# Mutating a nanobody against UPF0102 protein HMPREF9709_00868

The target is UPF0102 protein HMPREF9709_00868, from Tissierellia.

Target sequence: MSNETKVTGRLGEEIASKFLKKHGYTILERNFTTNFAEADIIALYDDTIVIVEVKTRKNFEYTSASQSVNNIKQVKLKNLGLYYIDKWRLYDYNLRFDIIECYWQIKKINHIINAF

Starting nanobody, numbered sequentially along the chain: QVQLVESGGGLVQAGGSLRLSCAASGRSISVYPVGWFRQAPGKEREFVAAITRFGGSTYYADSVKGRFTISRDNAKNTVYLQMNSLKPEDTAVYYCAAGLDDDGDLRDPNSYDYWGQGTQVTVSS

Predicted complex (target, then binder):
């Protein structure tokens, strides 16, 4: 994996973080890691804890705006979300899973709320 | 949304101690930084202490360092201010505040979204 690919990935997460902040989200975690999963961003929006997967793409050539996170990763992220709720006793918050797609060549962000 | 209620204030002799509590209701405040501020009559509200979300770091005004300790008990949804070696100049109404962005200035009262109604602390000589 090239240094340019790694930089693009970090840039995508930074762009997603700034996008979320601009739209009223508070960033709670970046790259939060457990022994079974890693969340790119964990954010707070009103009464909802949002686990965000960030996908960085050069361009979209008219495929669907998003591909689903595969089923195995969905289960892992759902378990991570429950772990996070229990860790901080956030039982009165809702839990939501979003995808943010960053298309860096065309400078477009697609925020898919409740993606899974 | 979040409601904050301070308690534990009162009259105490100089050199004494008090523990203030900031009890939250409505939802868990573990995701919010919490600050304590105070206001004496005729003066501006001033920063006393703050604790980051989840309890990671603490900050204090120079005038209270070494005497006051802020802490949080997320299981009780409560933040505490332990005040030791109290002085007459600590006399004020003490307010807790919560709910700002990570990038906010924890010492700036305008950076907080939720405020309690205050509890009076009076330190006699």
């Amino acid at each position: 994996m090239s240094n340019e690919t790694k930089v693009t990935g970090r840039l995508g997460e930074e762009i997603a973080s700034k996008f979320l902040k601009k739209h009223g989200y508070t960033i709670l975690e970046r790259n939060f890691t457990t022994n079974f999963a890693e969340a790119d961003i964990i954010a707070l929006y009103d009464d909802t804890i949002v686990i965000v997967e960030v996908k960085t793409r050069k361009n979209f050539e008219y495929t669907s705006a998003s591909q689903s996170v595969n089923n195995i990763k969905q289960v892992k992220l759902k378990n991570l979300g429950l772990y996070y709720i229990d860790k901080w006793r956030l039982y009165d918050y809702n839990l939501r899973f979003d995808i943010i797609e960053c298309y860096w060549q065309i400078k477009k962000i697609n925020h898919i709320i409740n993606a899974f | 949304q979040v409601q904050l209620v301070e308690s534990g204030g009162g009259l105490v002799q100089a050199g004494g101690s008090l523990r203030l509590s900031c009890a939250a209701s409505g939802r868990s405040i573990s995701v919010y930084p919490v600050g304590w501020f105070r206001q004496a009559p005729g003066k501006e509200r001033e920063f006393v202490a703050a604790i980051t979300r989840f309890g990671g770091s603490t900050y204090y005004a120079d005038s209270v360092k070494g005497r006051f300790t802020i802490s949080r008990d997320n299981a009780k949804n409560t933040v505490y201010l332990q005040m030791n070696s109290l002085k007459p100049e600590d006399t004020a109404v003490y307010y807790c505040a919560a709910g700002l962005d990570d990038d906010g200035d924890l010492r700036d009262p305008n950076s907080y979204d939720y405020w309690g109604q205050g509890t009076q602390v009076t330190v006699s000589s």

All structures and binding changes here are computed predictions, not lab measurements.

## Step 1: F54Y

Q: F54, in the nanobody's CDR2, rests against target W88. If we introduce F54Y, what happens to binding?

A: Predicted binding drops sharply, so the starting design remains the parent sequence. The model cannot place this variant reliably, leaving no contacts to explain why one added hydroxyl costs so much here.

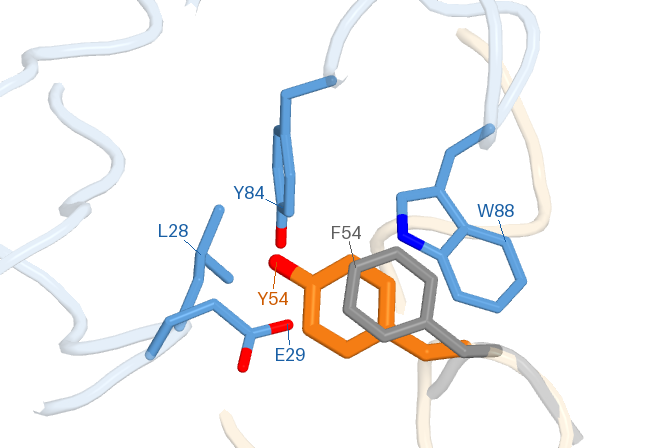
F54Y overlaid on the parent's pose near target E29, Y84 and W88, with the old side chain gray, the new one orange and target residues blue. Only one of the repeated predictions is pictured each time, with dashes for its possible hydrogen bonds; the discussion ignores those that don't recur across predictions.

## Step 2: S28T

Q: S28, in CDR1, hydrogen bonds through the backbone to target D92 and Y93. How does S28T change affinity?

A: It raises predicted affinity and is carried forward. T28 keeps the backbone bonds, gains hydrogen bonds to target D92 and the backbone of R89, and packs against L90. Threonine's extra methyl probably adds nonpolar contact while steadying the hydroxyl beside this target loop.

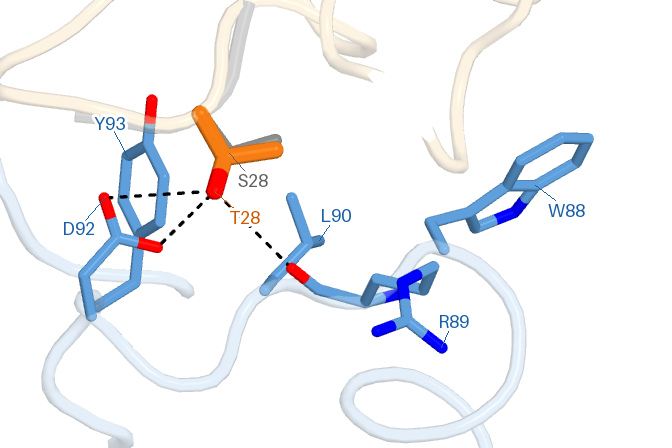
S28T beside target R89, L90, D92 and Y93.

## Step 3: V31F and R53Y

Q: V31, in CDR1, sits against a hydrophobic patch of target L28, L44, L90 and Y93. R53, in CDR2, also touches target L28. Do V31F and R53Y weaken binding?

A: Yes, the model predicts a large loss and finds no dependable pose, so both are dropped. A phenyl ring may overfill the space valine occupies, though R53Y could equally be responsible.

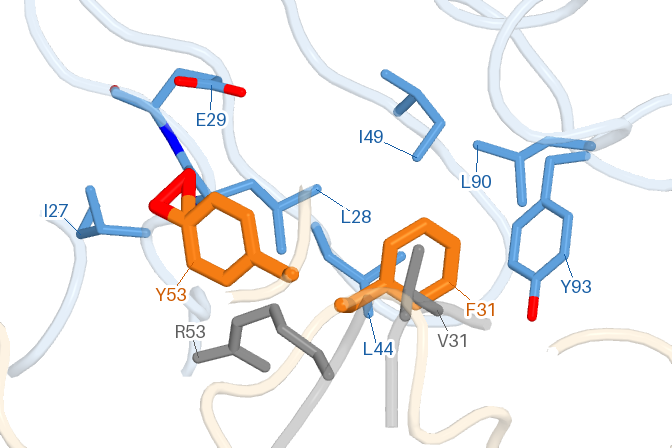
V31F and R53Y near target L28, L44, L90 and Y93.

## Step 4: T28I and V31F

Q: T28 hydrogen bonds to the target loop spanning R89 to Y93, and V31 contacts the hydrophobic patch. What happens to binding with T28I and V31F?

A: Computed binding falls steeply, the pose becomes uncertain, and the parent sequence stays. Isoleucine shares threonine's branching but lacks its hydroxyl. V31F is again a suspect, but the two effects cannot be separated.

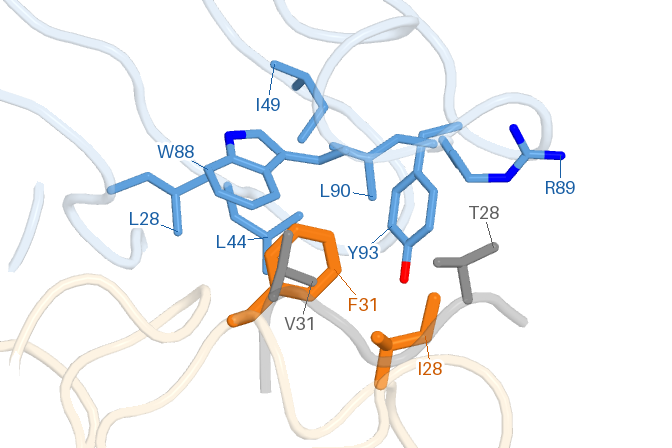
T28I and V31F near target L44, R89, L90 and Y93.

## Step 5: R27D and V31Y

Q: R27, in CDR1, forms a salt bridge with target D46 and lies against D47 and Y93. V31 rests on the patch nearby. How do R27D and V31Y change affinity?

A: They lower predicted affinity greatly, with no trustworthy complex, and neither is kept. Aspartate would face two negatively charged target residues, while tyrosine brings another large ring to position 31. Repulsion and crowding are both plausible.

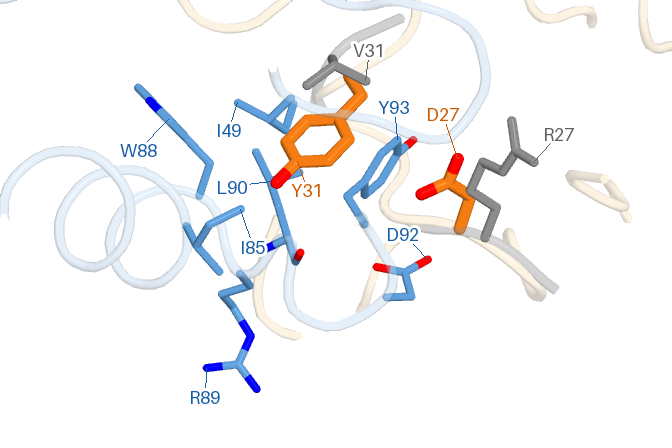
R27D and V31Y overlaid on the parent's pose near target L90, D92 and Y93.

## Step 6: P33A and F54Y

Q: P33, in CDR1, has no consistent contact with the target, while F54 leans on target W88. Do P33A and F54Y weaken binding?

A: No, predicted binding strengthens, and both join the parent sequence. A33 makes no lasting contact either, but Y54 packs against target Y84 and W88 and hydrogen bonds to Y84. Nanobody L100 gains packing on target L44 and loses a backbone bond to T26. Nanobody T28 slips off target L90, and V31 off Y93.

F54Y alone fared badly in step 1, so context appears to matter. Removing the proline may let the loops accommodate tyrosine, although S28T is also new since that step.

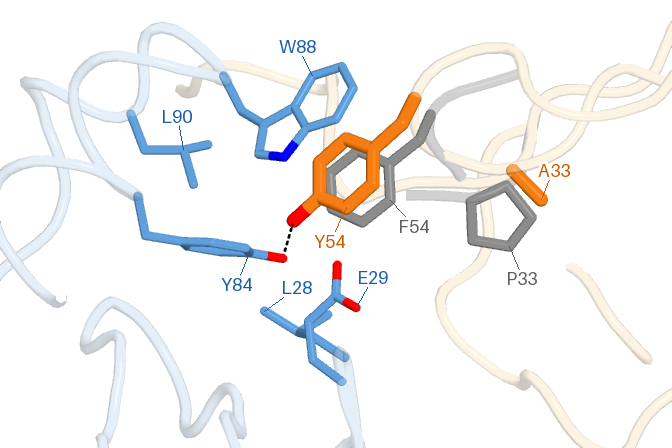
P33A and F54Y near target E29, Y84 and W88.

## Step 7: V31I and L100P

Q: V31 now touches target L28, L44 and L90, and L100, in CDR3, touches target L44. If we make V31I and L100P, what happens to binding?

A: Binding is predicted to increase, and both mutations are kept. I31 also reaches target Y93, while P100 only grazes target T26 and L44. Nanobody T28 regains target L90, and Y54 adds packing and a hydrogen bond with target E29. Isoleucine may fill the patch more snugly and proline may stiffen CDR3, but neither is tested alone.

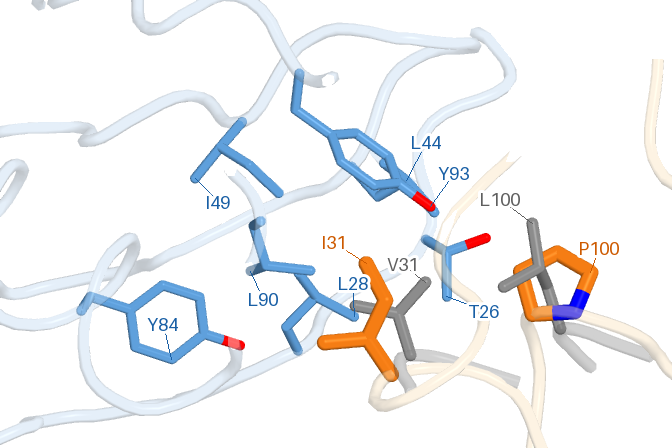
V31I and L100P near target T26, L28, L44, L90 and Y93.

## Step 8: Y54R

Q: Nanobody Y54 packs against target E29, Y84 and W88, hydrogen bonding to E29 and Y84. How does Y54R change affinity?

A: It lowers expected affinity by a wide margin and is discarded. No convincing pose emerges. Arginine could in principle pair with target E29, but it probably cannot replace the fit of tyrosine's ring against the aromatic residues of the target helix.

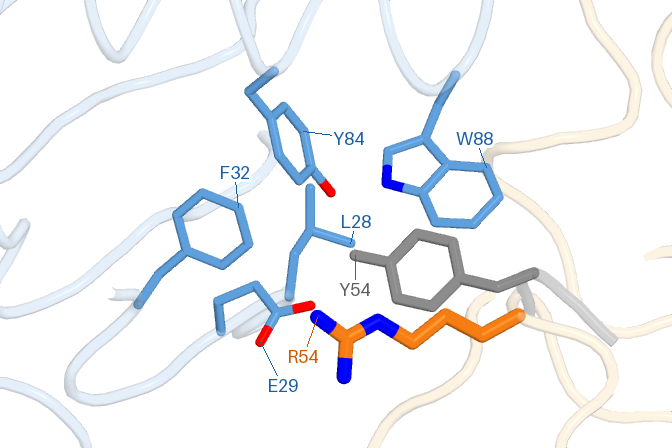
Y54R overlaid on the parent's pose near target E29, Y84 and W88.

## Step 9: R27I and T28K

Q: Nanobody R27 pairs with target D46, and T28 hydrogen bonds to target R89, D92 and Y93. Do R27I and T28K weaken binding?

A: Yes, severely in the prediction, and the parent sequence stands. The model settles on no pose. Isoleucine cannot form a salt bridge, and long, flexible lysine is an unlikely substitute for threonine's compact hydroxyl. Either could explain the loss.

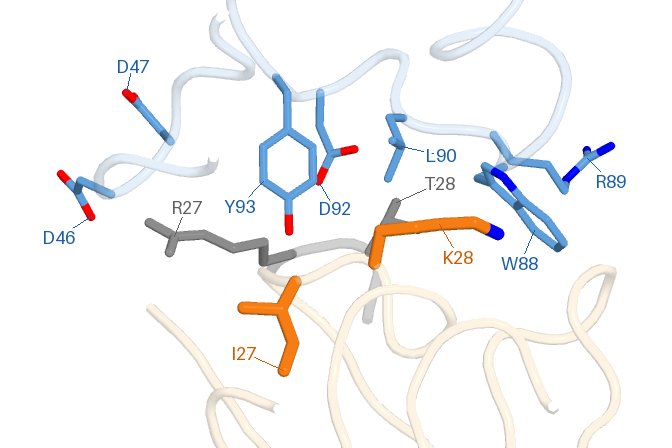
R27I and T28K overlaid on the parent's pose near target D46, D47, R89 and D92.

## Step 10: I31F and Y54F

Q: Nanobody I31 covers the hydrophobic patch, and Y54 hydrogen bonds to target E29 and Y84. What happens to binding with I31F and Y54F?

A: Modelled binding decreases sharply, the placement is unreliable, and neither is kept. F54 lacks the hydroxyl, but earlier designs dock with it. That casts suspicion on the ring at 31, without isolating it.

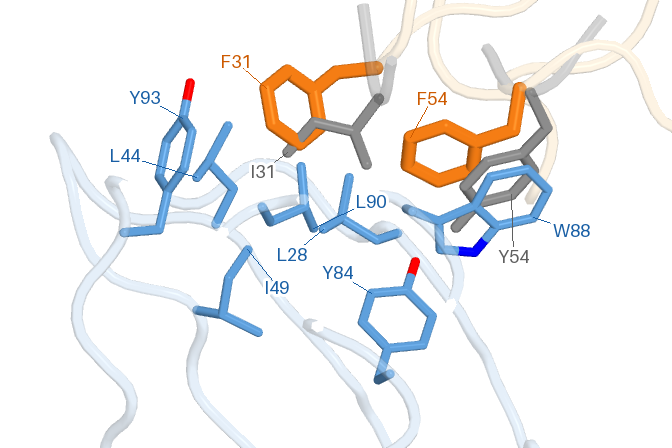
I31F and Y54F near target L28, L44, Y84, W88 and Y93.

## Step 11: Y32L and R53L

Q: Y32, in CDR1, only brushes target L44 and Y93, while nanobody R53 lies against target L28. How do Y32L and R53L change affinity?

A: They greatly reduce predicted affinity, leaving no credible pose, and both are dropped. The modest original contacts do not explain so large a loss. One of these residues may help shape the binding loops.

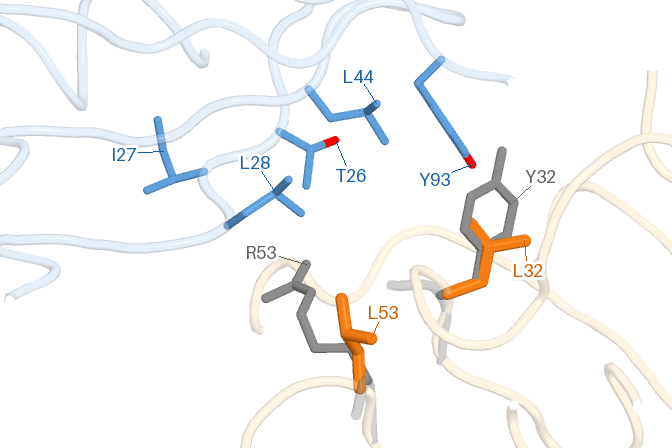
Y32L and R53L overlaid on the parent's pose near target L28, L44 and Y93.

## Step 12: S111I

Q: S111, in CDR3, makes no regular contact with the target. Does S111I weaken binding?

A: No, predicted binding looks about the same, and the parent sequence is unchanged. I111 also stays clear of the target, which probably explains the tolerance.

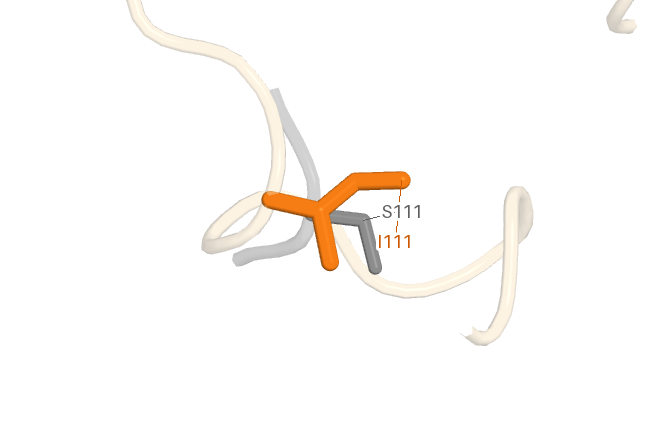
S111I, with no target residue close enough to be drawn.

## Step 13: R53V and Y54Q

Q: In CDR2, R53 touches target L28, and Y54 contacts target E29, Y84 and W88. If we introduce R53V and Y54Q, what happens to binding?

A: Predicted binding falls a long way, with no well-defined complex, so both are set aside. Glutamine can hydrogen bond but has no aromatic face, and valine may be too short to reach target L28. Their shares of the loss are unknown.

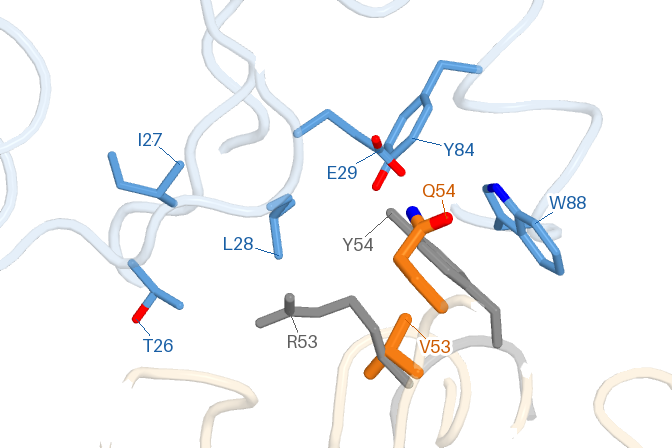
R53V and Y54Q overlaid on the parent's pose near target L28, E29, Y84 and W88.

## Step 14: R27K

Q: Nanobody R27 bridges to target D46 and packs against D47 and Y93. How does R27K change affinity?

A: It leaves computed affinity roughly unchanged, so the parent sequence keeps arginine. K27 forms its salt bridge with target D47 instead and still touches Y93. Nanobody Y32 and P100 settle against target L44 and T26, respectively. Either positive side chain seems to suit this acidic loop.

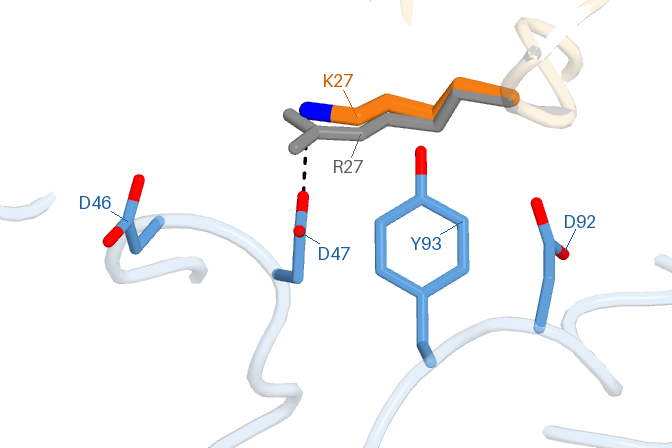
R27K beside target D46, D47 and Y93.

## Step 15: D101N and S111I

Q: In CDR3, D101 just grazes target T26, and S111 sits away from the interface. Do D101N and S111I weaken binding?

A: No, they strengthen predicted binding, and both are carried forward. Since S111I alone made little difference on this same parent sequence, the gain probably comes from D101N or the pairing. The contacts offer no explanation: N101 still only skims target T26, and I111 remains out of contact.

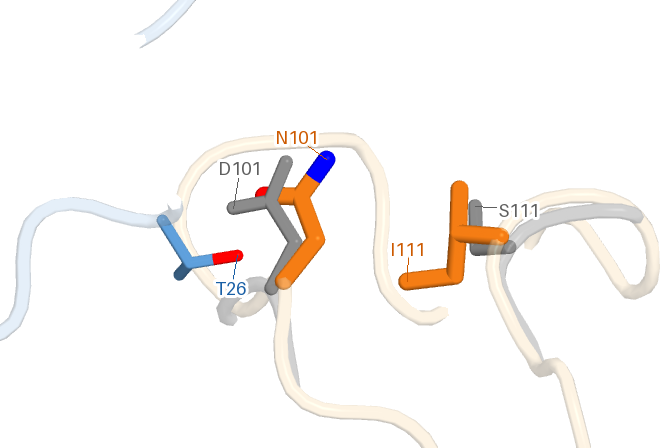
D101N and S111I, with target T26.

## Step 16: T28G and S30G

Q: Nanobody T28 hydrogen bonds along the target loop from R89 to Y93. S30, also in CDR1, touches target W88 and hydrogen bonds to its backbone. What happens to binding with T28G and S30G?

A: Predicted binding decreases heavily, and neither is kept. G28 retains only a backbone bond to target Y93, and G30 loses steady contact. Nanobody R27 picks up target D92 but loses its bond to the D46 backbone, and Y54 stops packing on target Y84. The glycines remove both hydroxyls and probably loosen CDR1.

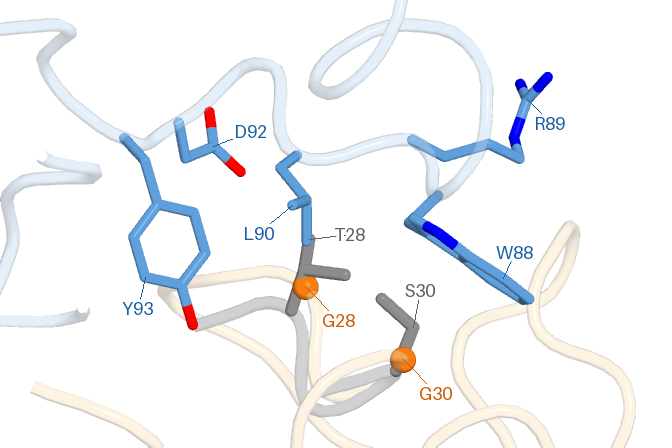
T28G and S30G beside target W88, R89, L90, D92 and Y93.

## The resulting design

The best design overall comes from step 15 and carries S28T, V31I, P33A, F54Y, L100P, D101N and S111I. It is predicted to bind far better than the start, with a confidently modelled interface.

Final sequence: QVQLVESGGGLVQAGGSLRLSCAASGRTISIYAVGWFRQAPGKEREFVAAITRYGGSTYYADSVKGRFTISRDNAKNTVYLQMNSLKPEDTAVYYCAAGPNDDGDLRDPNIYDYWGQGTQVTVSS

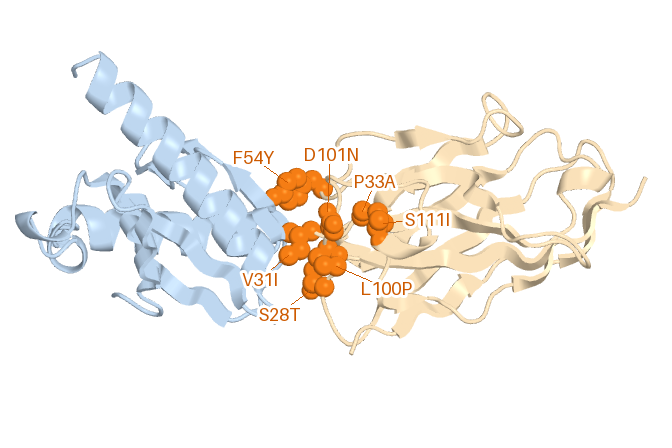
The whole final complex, with the target pale blue, the nanobody pale orange and the side chains that differ from the start as orange spheres.

## What this target wants from a binder

The predictions favor an interface led by CDR1. Position 27 suits arginine or lysine, facing target D46 and D47. Threonine at 28 and serine at 30 supply small hydroxyl side chains for the target stretch from W88 to Y93. Position 31 suits a branched aliphatic residue, isoleucine in the best design, against target L28, L44, L90 and Y93.

In CDR2, they favor keeping R53 on target L28 and placing tyrosine at 54 against target E29, Y84 and W88, though tyrosine succeeds only alongside T28 and A33. At the edges, nanobody P100 packs on target T26 and L44, D103 forms a salt bridge with target K21, and framework A75 touches target R89.

The predictions disfavor arginine at 54 and glycines at both 28 and 30. They also caution against aromatic rings at 31, losing the positive charge at 27 or the hydroxyl at 28, and replacing Y32 or R53, although all of that evidence comes from paired mutations.